The site on this bacterial thioredoxin-dependent peroxiredoxin posed a mixed chemical problem: a binder had to cover a small patch of leucine and proline while accommodating the carboxylates beside it, which are costly to strip of water without a polar partner. The binder was a nanobody, numbered here sequentially rather than by an antibody scheme. Every structure and every effect on binding came from computation, not experiment.

Target: MKPRQKTPNLELNLINDTQWSLHKQEADSFTLLIFYRGLHCPVCKKQLESVKNHLDDLTERGIHVIGISMDTEKRAKKAGEEWDIDELPIGYELSRKTAEEWGLYFSEGISDKEPELFSEPGMFLVNSDGTLYFSSVQSMPFARPSIEDVIKAVDFIKDKDYPARGEA

Starting nanobody: QVQLVESGGGLVQAGGSLRLSCAASGSISSVNTIGWYRQAPGKQREVVATSRSDGSTKYADSVKGRFTISRDNDKNTVDLQMNNLKPEDTADYYCRALQFGSYNGVPIYWGQGTQVTVSS

In the starting model, the nanobody's CDR2 residues Arg52 and Lys58 formed salt bridges to an acidic target loop, both reaching Asp84 and the arginine also Asp86. CDR3 laid Phe100, Val106 and Ile108 across the target surface around Leu55 and Pro89, while the binder's Arg96 and Trp110 held Asp56 on a target helix. Each design was made from, and compared with, the best so far, which I call the reference.

With Asn32His, predicted binding improved. The CDR1 asparagine had only grazed target Asp86, whereas histidine rested against both Asp86 and Glu87, so the broader ring plausibly covered the acidic loop better. Binder Thr33 and Phe100 lost some packing, but the design became the reference.

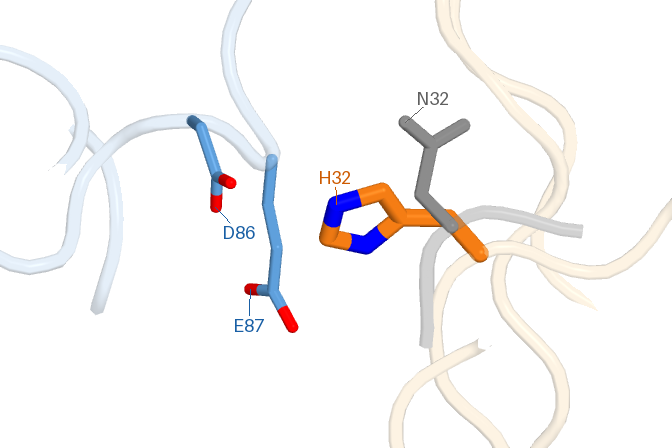
Asn32His, with the old side chain in gray, the new one in orange, and target Asp86 and Glu87 in blue. Here and below, any dashes link polar atoms that lie close in one sampled model; some don't hold up in repeat predictions, and the text doesn't count them.

Relative to the reference, Leu98Phe/Ser102Asp seemed to strongly disfavor the modelled complex. In CDR3, Leu98 had leaned on target Glu87, and Ser102 had brushed Leu14, Asn16 and Thr18. The variant could not be placed reliably, so either the extra bulk or another acid near an acidic site might have been responsible.

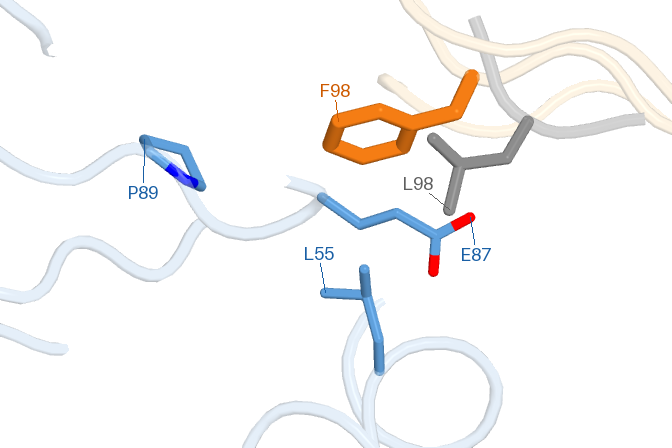
Leu98Phe beside target Leu55, Glu87 and Pro89.

Per the model, Ile108Thr probably impaired recognition severely. The isoleucine had lain along Leu55, Asp56 and Thr59 of the target helix. No dependable pose emerged for threonine, but as this swap came alone, I inferred that a smaller, more polar side chain suited that helical face poorly.

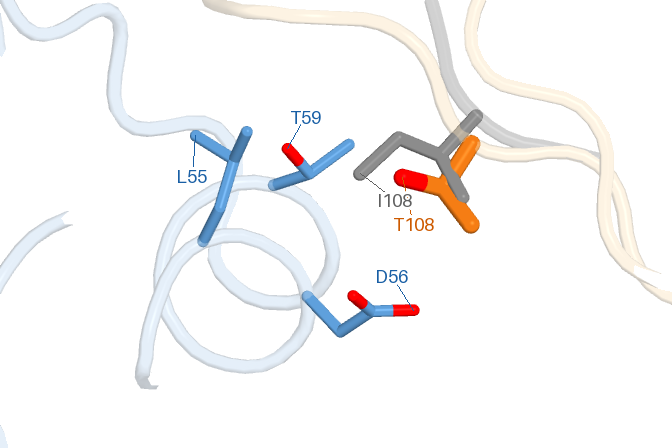
Ile108Thr, laid onto the earlier pose, with target Leu55, Asp56 and Thr59.

Checked in silico, Lys58Asn/Tyr103Arg looked like a major downgrade. Lys58 had paired with target Asp84, and Tyr103 had made a backbone hydrogen bond to target Gln25. Neutral asparagine could not preserve a salt bridge, a plausible cost, but with two swaps and an uncertain pose the cause stayed open.

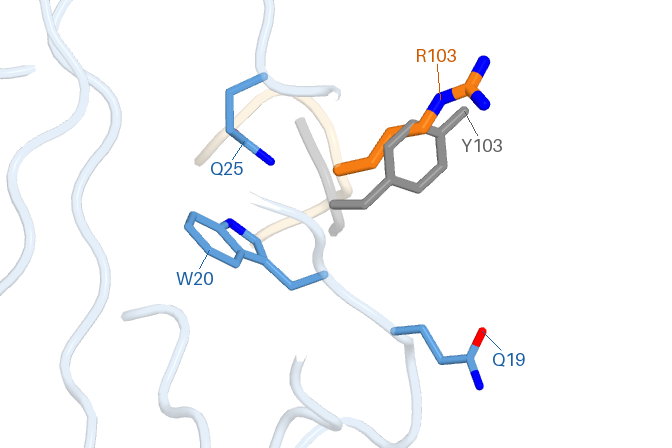
Tyr103Arg near target Gln19, Trp20 and Gln25.

The Gly101Leu/Gly105Val variant was predicted to bind far more weakly than the reference. These CDR3 glycines had hydrogen-bonded through their backbones to target Asn16 and His64, respectively. Bulky side chains may have crowded that close approach or reshaped the loop, though there was no trustworthy complex to inspect.

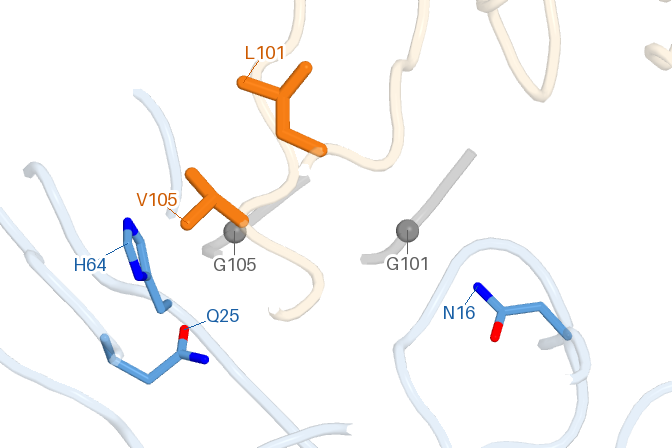
Gly101Leu and Gly105Val with target Asn16, Gln25 and His64.

With Leu98Tyr alone, computed binding weakened sharply. Leucine had packed against target Glu87, and the tyrosine variant found no convincing orientation. A large aromatic ring probably did not fit there, which suggested that phenylalanine could have contributed to the earlier loss.

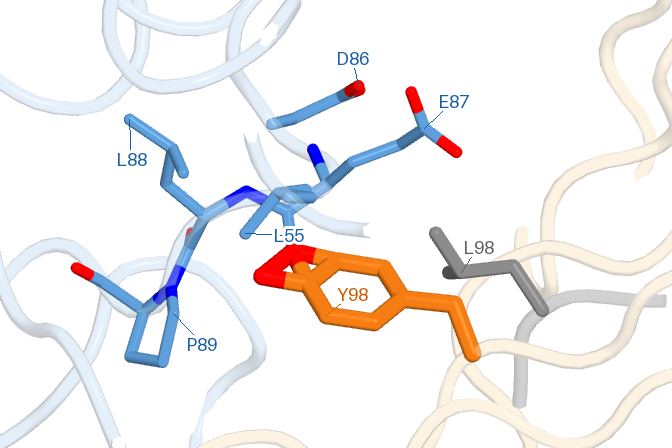
Leu98Tyr among target Leu55, Asp86, Glu87, Leu88 and Pro89.

Against the reference, Thr33Arg/Ser102Thr/Ile108Thr appeared to make the modelled complex much less favorable. It replaced the CDR1 threonine that hydrogen-bonded to target Glu87, altered the lightly engaged Ser102 and again took isoleucine off the target helix. The pose was unresolved, and Ile108Thr alone had already been very costly, so the other swaps could not be judged.

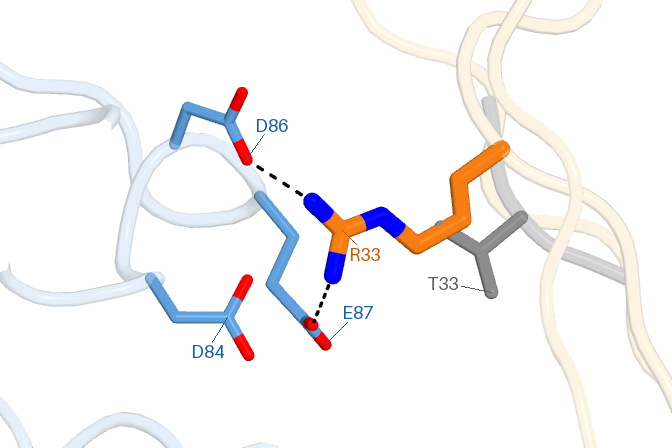
Thr33Arg beside target Asp84, Asp86 and Glu87.

According to the model, Leu98Ala/Asn104Tyr/Gly105Ala probably did great harm to recognition. In the reference, Leu98 had touched target Glu87, Asn104 had packed against Glu26 and bonded to its backbone, and Gly105 had bonded to His64. Three CDR3 contact points changed together, and no reliable structure showed which mattered.

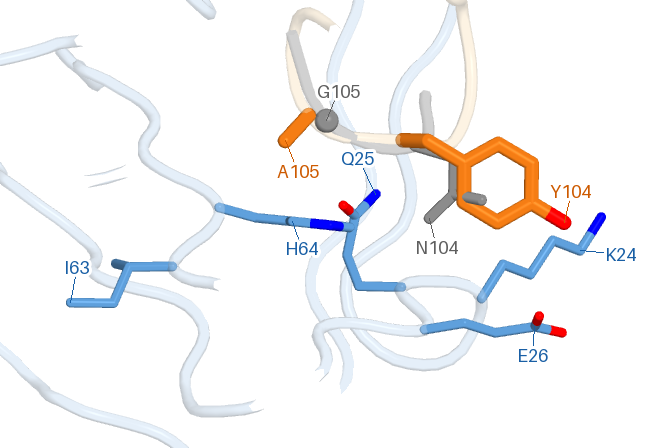
Asn104Tyr and Gly105Ala with target Lys24, Gln25, Glu26, Ile63 and His64.

In silico, Arg96Pro came out as a steep downgrade. The arginine, at the base of CDR3, had formed a salt bridge with target Asp56, and the variant had no well-defined placement. Proline removes both the charge and a backbone NH, so lost pairing and a distorted loop were both reasonable explanations.

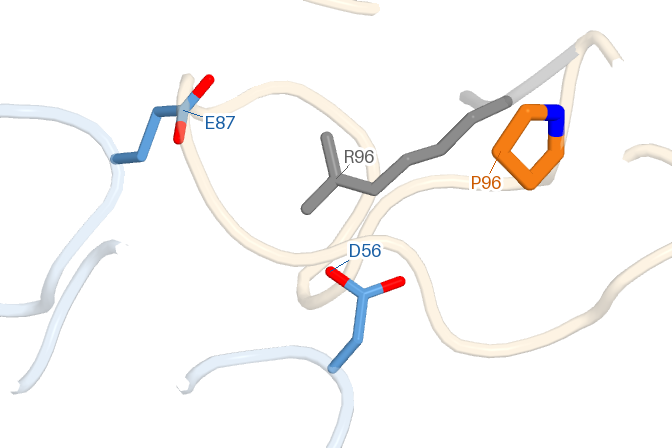
Arg96Pro, laid onto the earlier pose, with target Asp56 and Glu87.

Compared with the reference, Arg52Tyr/Val106Gln was expected to bind much more weakly. Arg52 had bridged target Asp84 and Asp86, while Val106 had sat on Leu55 and Pro89. The design removed a charge facing acids and put an amide where hydrocarbon had met hydrocarbon. Either could have hurt, and the resulting geometry was too uncertain to separate them.

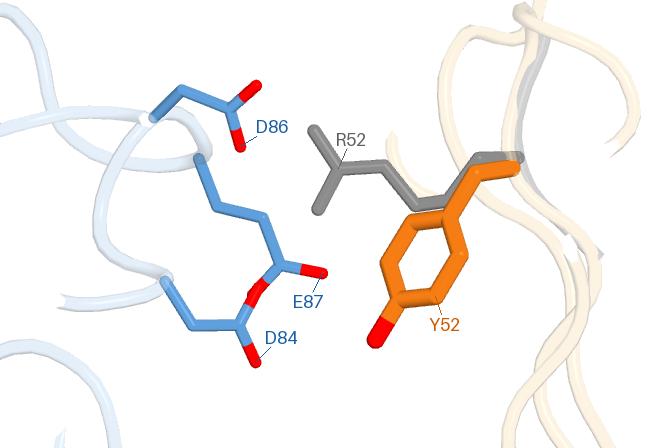
Arg52Tyr, laid onto the earlier pose, with target Asp84, Asp86 and Glu87.

With Arg96Ser/Val106Tyr, predicted binding fell a long way. Serine could not replace the salt bridge to target Asp56, and tyrosine was much larger than the valine on Leu55 and Pro89. No credible pose resulted. A second loss without Arg96 fitted a role for its charge, although the tyrosine confounded that reading.

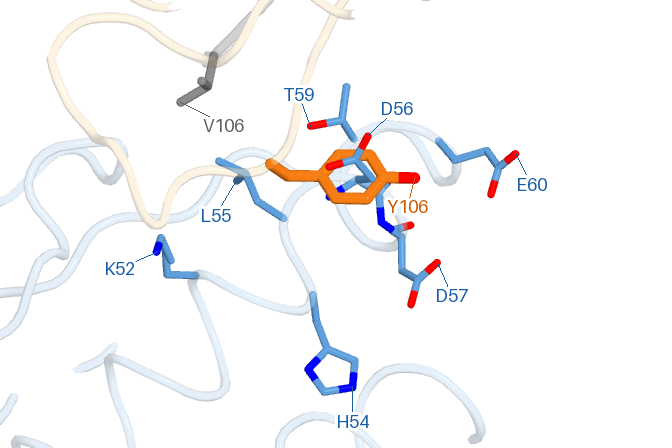
Val106Tyr, laid onto the earlier pose, with target residues including Leu55, Asp56, Thr59 and Glu60.

Relative to the reference, Asn104Leu/Val106Asn seemed to weigh heavily against complex formation in the model. Leucine lacked the amide of Asn104, which had bonded to the backbone of target Glu26, while the new asparagine brought polarity to the position facing Leu55 and Pro89. Both were plausible mismatches, but the nanobody's placement remained unsettled.

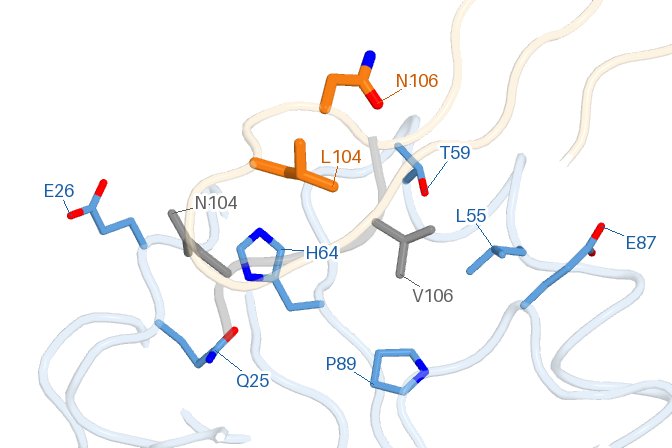
Asn104Leu and Val106Asn, laid onto the earlier pose, with target residues including Glu26, Leu55, His64 and Pro89.

Per the model, Arg52Lys/Tyr103His probably enhanced recognition greatly. Lysine kept both salt bridges to target Asp84 and Asp86. Where Tyr103 had offered a backbone bond to target Gln25, histidine nestled against Trp20 and Lys24, bonded to the backbone of Ser21 and paired main chain to main chain with Glu26.

Elsewhere, binder His32 and Val106 gained hydrogen bonds to target Asp86 and Thr59, respectively, while Asn104 let go of Glu26. The contacts pointed toward the compact histidine, but neither swap was tested alone. Both were carried into the new reference.

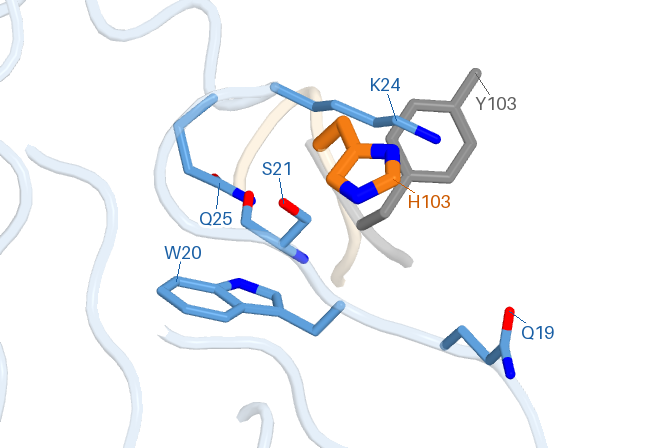
Tyr103His with target Gln19, Trp20, Ser21, Lys24 and Gln25.

Checked computationally, Ser102Lys/Val106Ile/Ile108Val looked like a large step down. Ser102 had by then made a backbone bond to target Gln25, whereas lysine held no lasting contact. Ile106 touched target Leu88 and Pro89, giving up valine's hold on Leu55 and Thr59, and the shorter Val108 no longer reached Asp56. Binder Gly101 and His103 also lost hydrogen bonds. New contacts, including a salt bridge from Arg96 to target Glu87, apparently did not compensate.

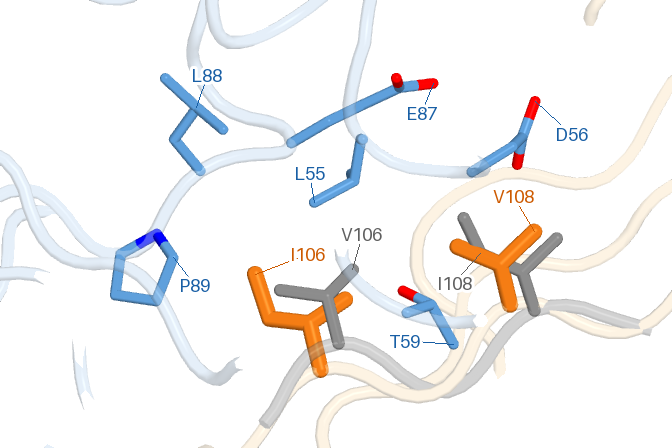
Val106Ile and Ile108Val with target Leu55, Asp56, Thr59, Glu87, Leu88 and Pro89.

The Leu98Met/Ile108Asp variant was computed to bind far less tightly than the reference. Leu98 had rested on target Glu87 and Ile108 on the helix, and no clear pose showed their replacements. A carboxylate beside target Leu55 and Asp56 would sacrifice nonpolar packing and invite repulsion, consistent with the threonine result, though methionine could not be cleared.

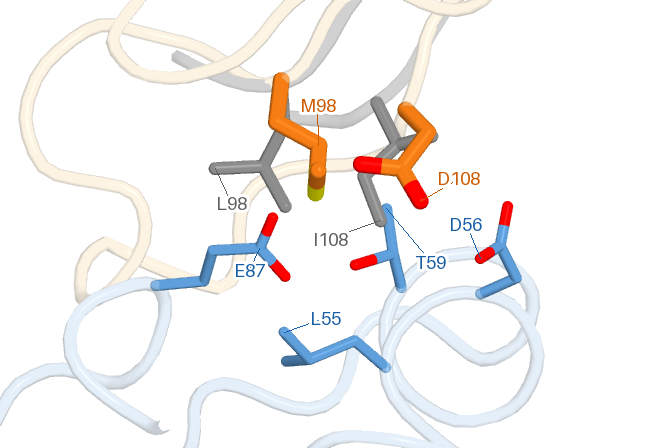
Leu98Met and Ile108Asp, laid onto the earlier pose, with target Leu55, Asp56, Thr59 and Glu87.

With Leu98Ile, predicted binding held about steady. Isoleucine lay against target Glu87 as leucine had, suggesting that the position tolerated different branching at the same aliphatic size. The reference kept its leucine.

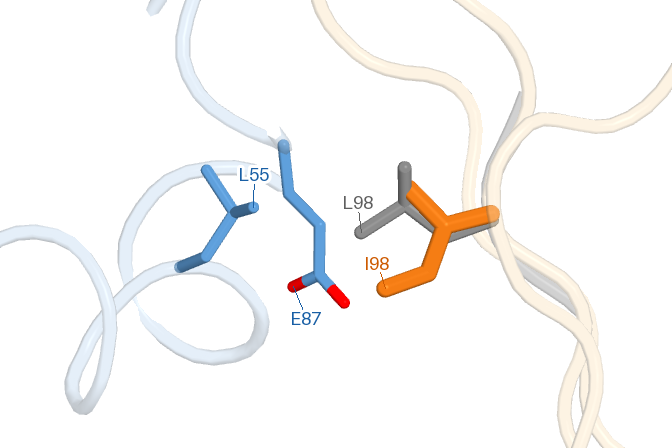
Leu98Ile beside target Leu55 and Glu87.

Relative to the reference, Asn104Gln/Gly105Ser/Pro107Ala seemed to favor the modelled complex. Asn104 had been only skimming target Glu26 and His64, whereas the longer glutamine packed against Leu14 and Thr18 and hydrogen-bonded to Asn16 and Thr18. Ser105 rested on target His64 in place of glycine's backbone bond, so glycine was not indispensable there. Neither residue at binder position 107 made a steady contact.

Binder Phe100 gained packing on target Glu87, Leu88 and Pro89, while Gly101 and His103 lost hydrogen bonds. CDR3 had apparently resettled, perhaps helped by removing the proline, but no swap could be credited separately. All three were kept.

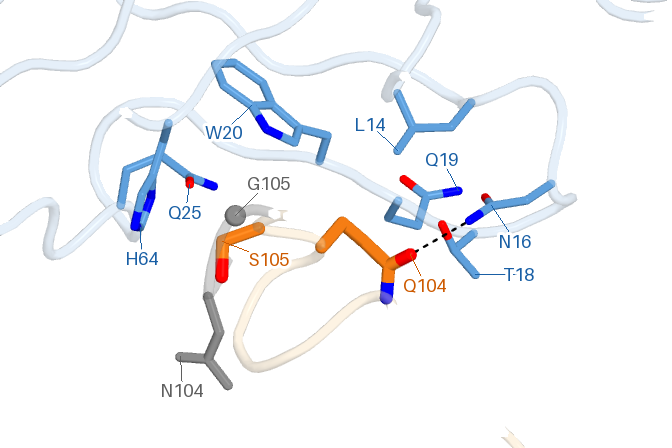
Asn104Gln and Gly105Ser, with the old binder laid onto the new pose, near target residues including Leu14, Asn16, Thr18 and His64.

The best design overall was therefore Asn32His/Arg52Lys/Tyr103His/Asn104Gln/Gly105Ser/Pro107Ala. It had a confidently modelled interface and was predicted to bind far better than the starting nanobody.

Final nanobody: QVQLVESGGGLVQAGGSLRLSCAASGSISSVHTIGWYRQAPGKQREVVATSKSDGSTKYADSVKGRFTISRDNDKNTVDLQMNNLKPEDTADYYCRALQFGSHQSVAIYWGQGTQVTVSS

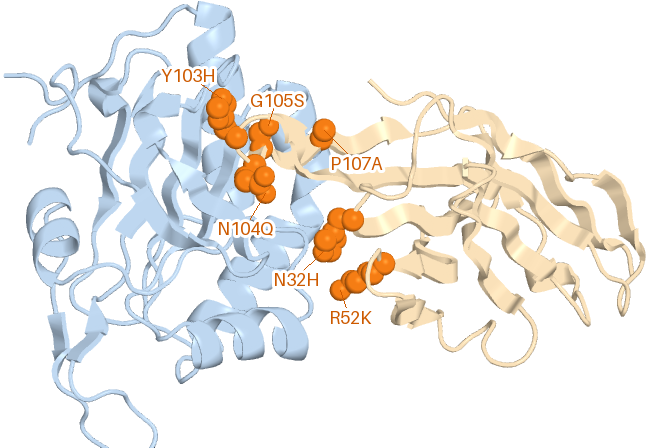
The whole final complex, with the target in pale blue, the binder in pale orange and the side chains that differ from the start as orange spheres.

For this target, the predictions favored a binder that met the acids with positive charge: lysines at 52 and 58 for the loop bearing Asp84 and Asp86, and Arg96, supported by Trp110, for Asp56. Around target Glu87 they favored histidine at 32, with Thr33 retained and leucine or isoleucine at 98. The nonpolar core rested on binder Phe100, Val106 and Ile108, covering target Leu55, Leu88 and Pro89. Between them, the preferred CDR3 carried polar residues that could also pack, namely His103, Gln104 and Ser105, although each arrived alongside other swaps.

The clearest things to avoid, each isolated in one design, were proline at 96, tyrosine at 98 and threonine at 108. Combined swaps argued more tentatively against removing the CDR2 charges, placing an acid at 108, charging position 102, or making Val106 larger or polar.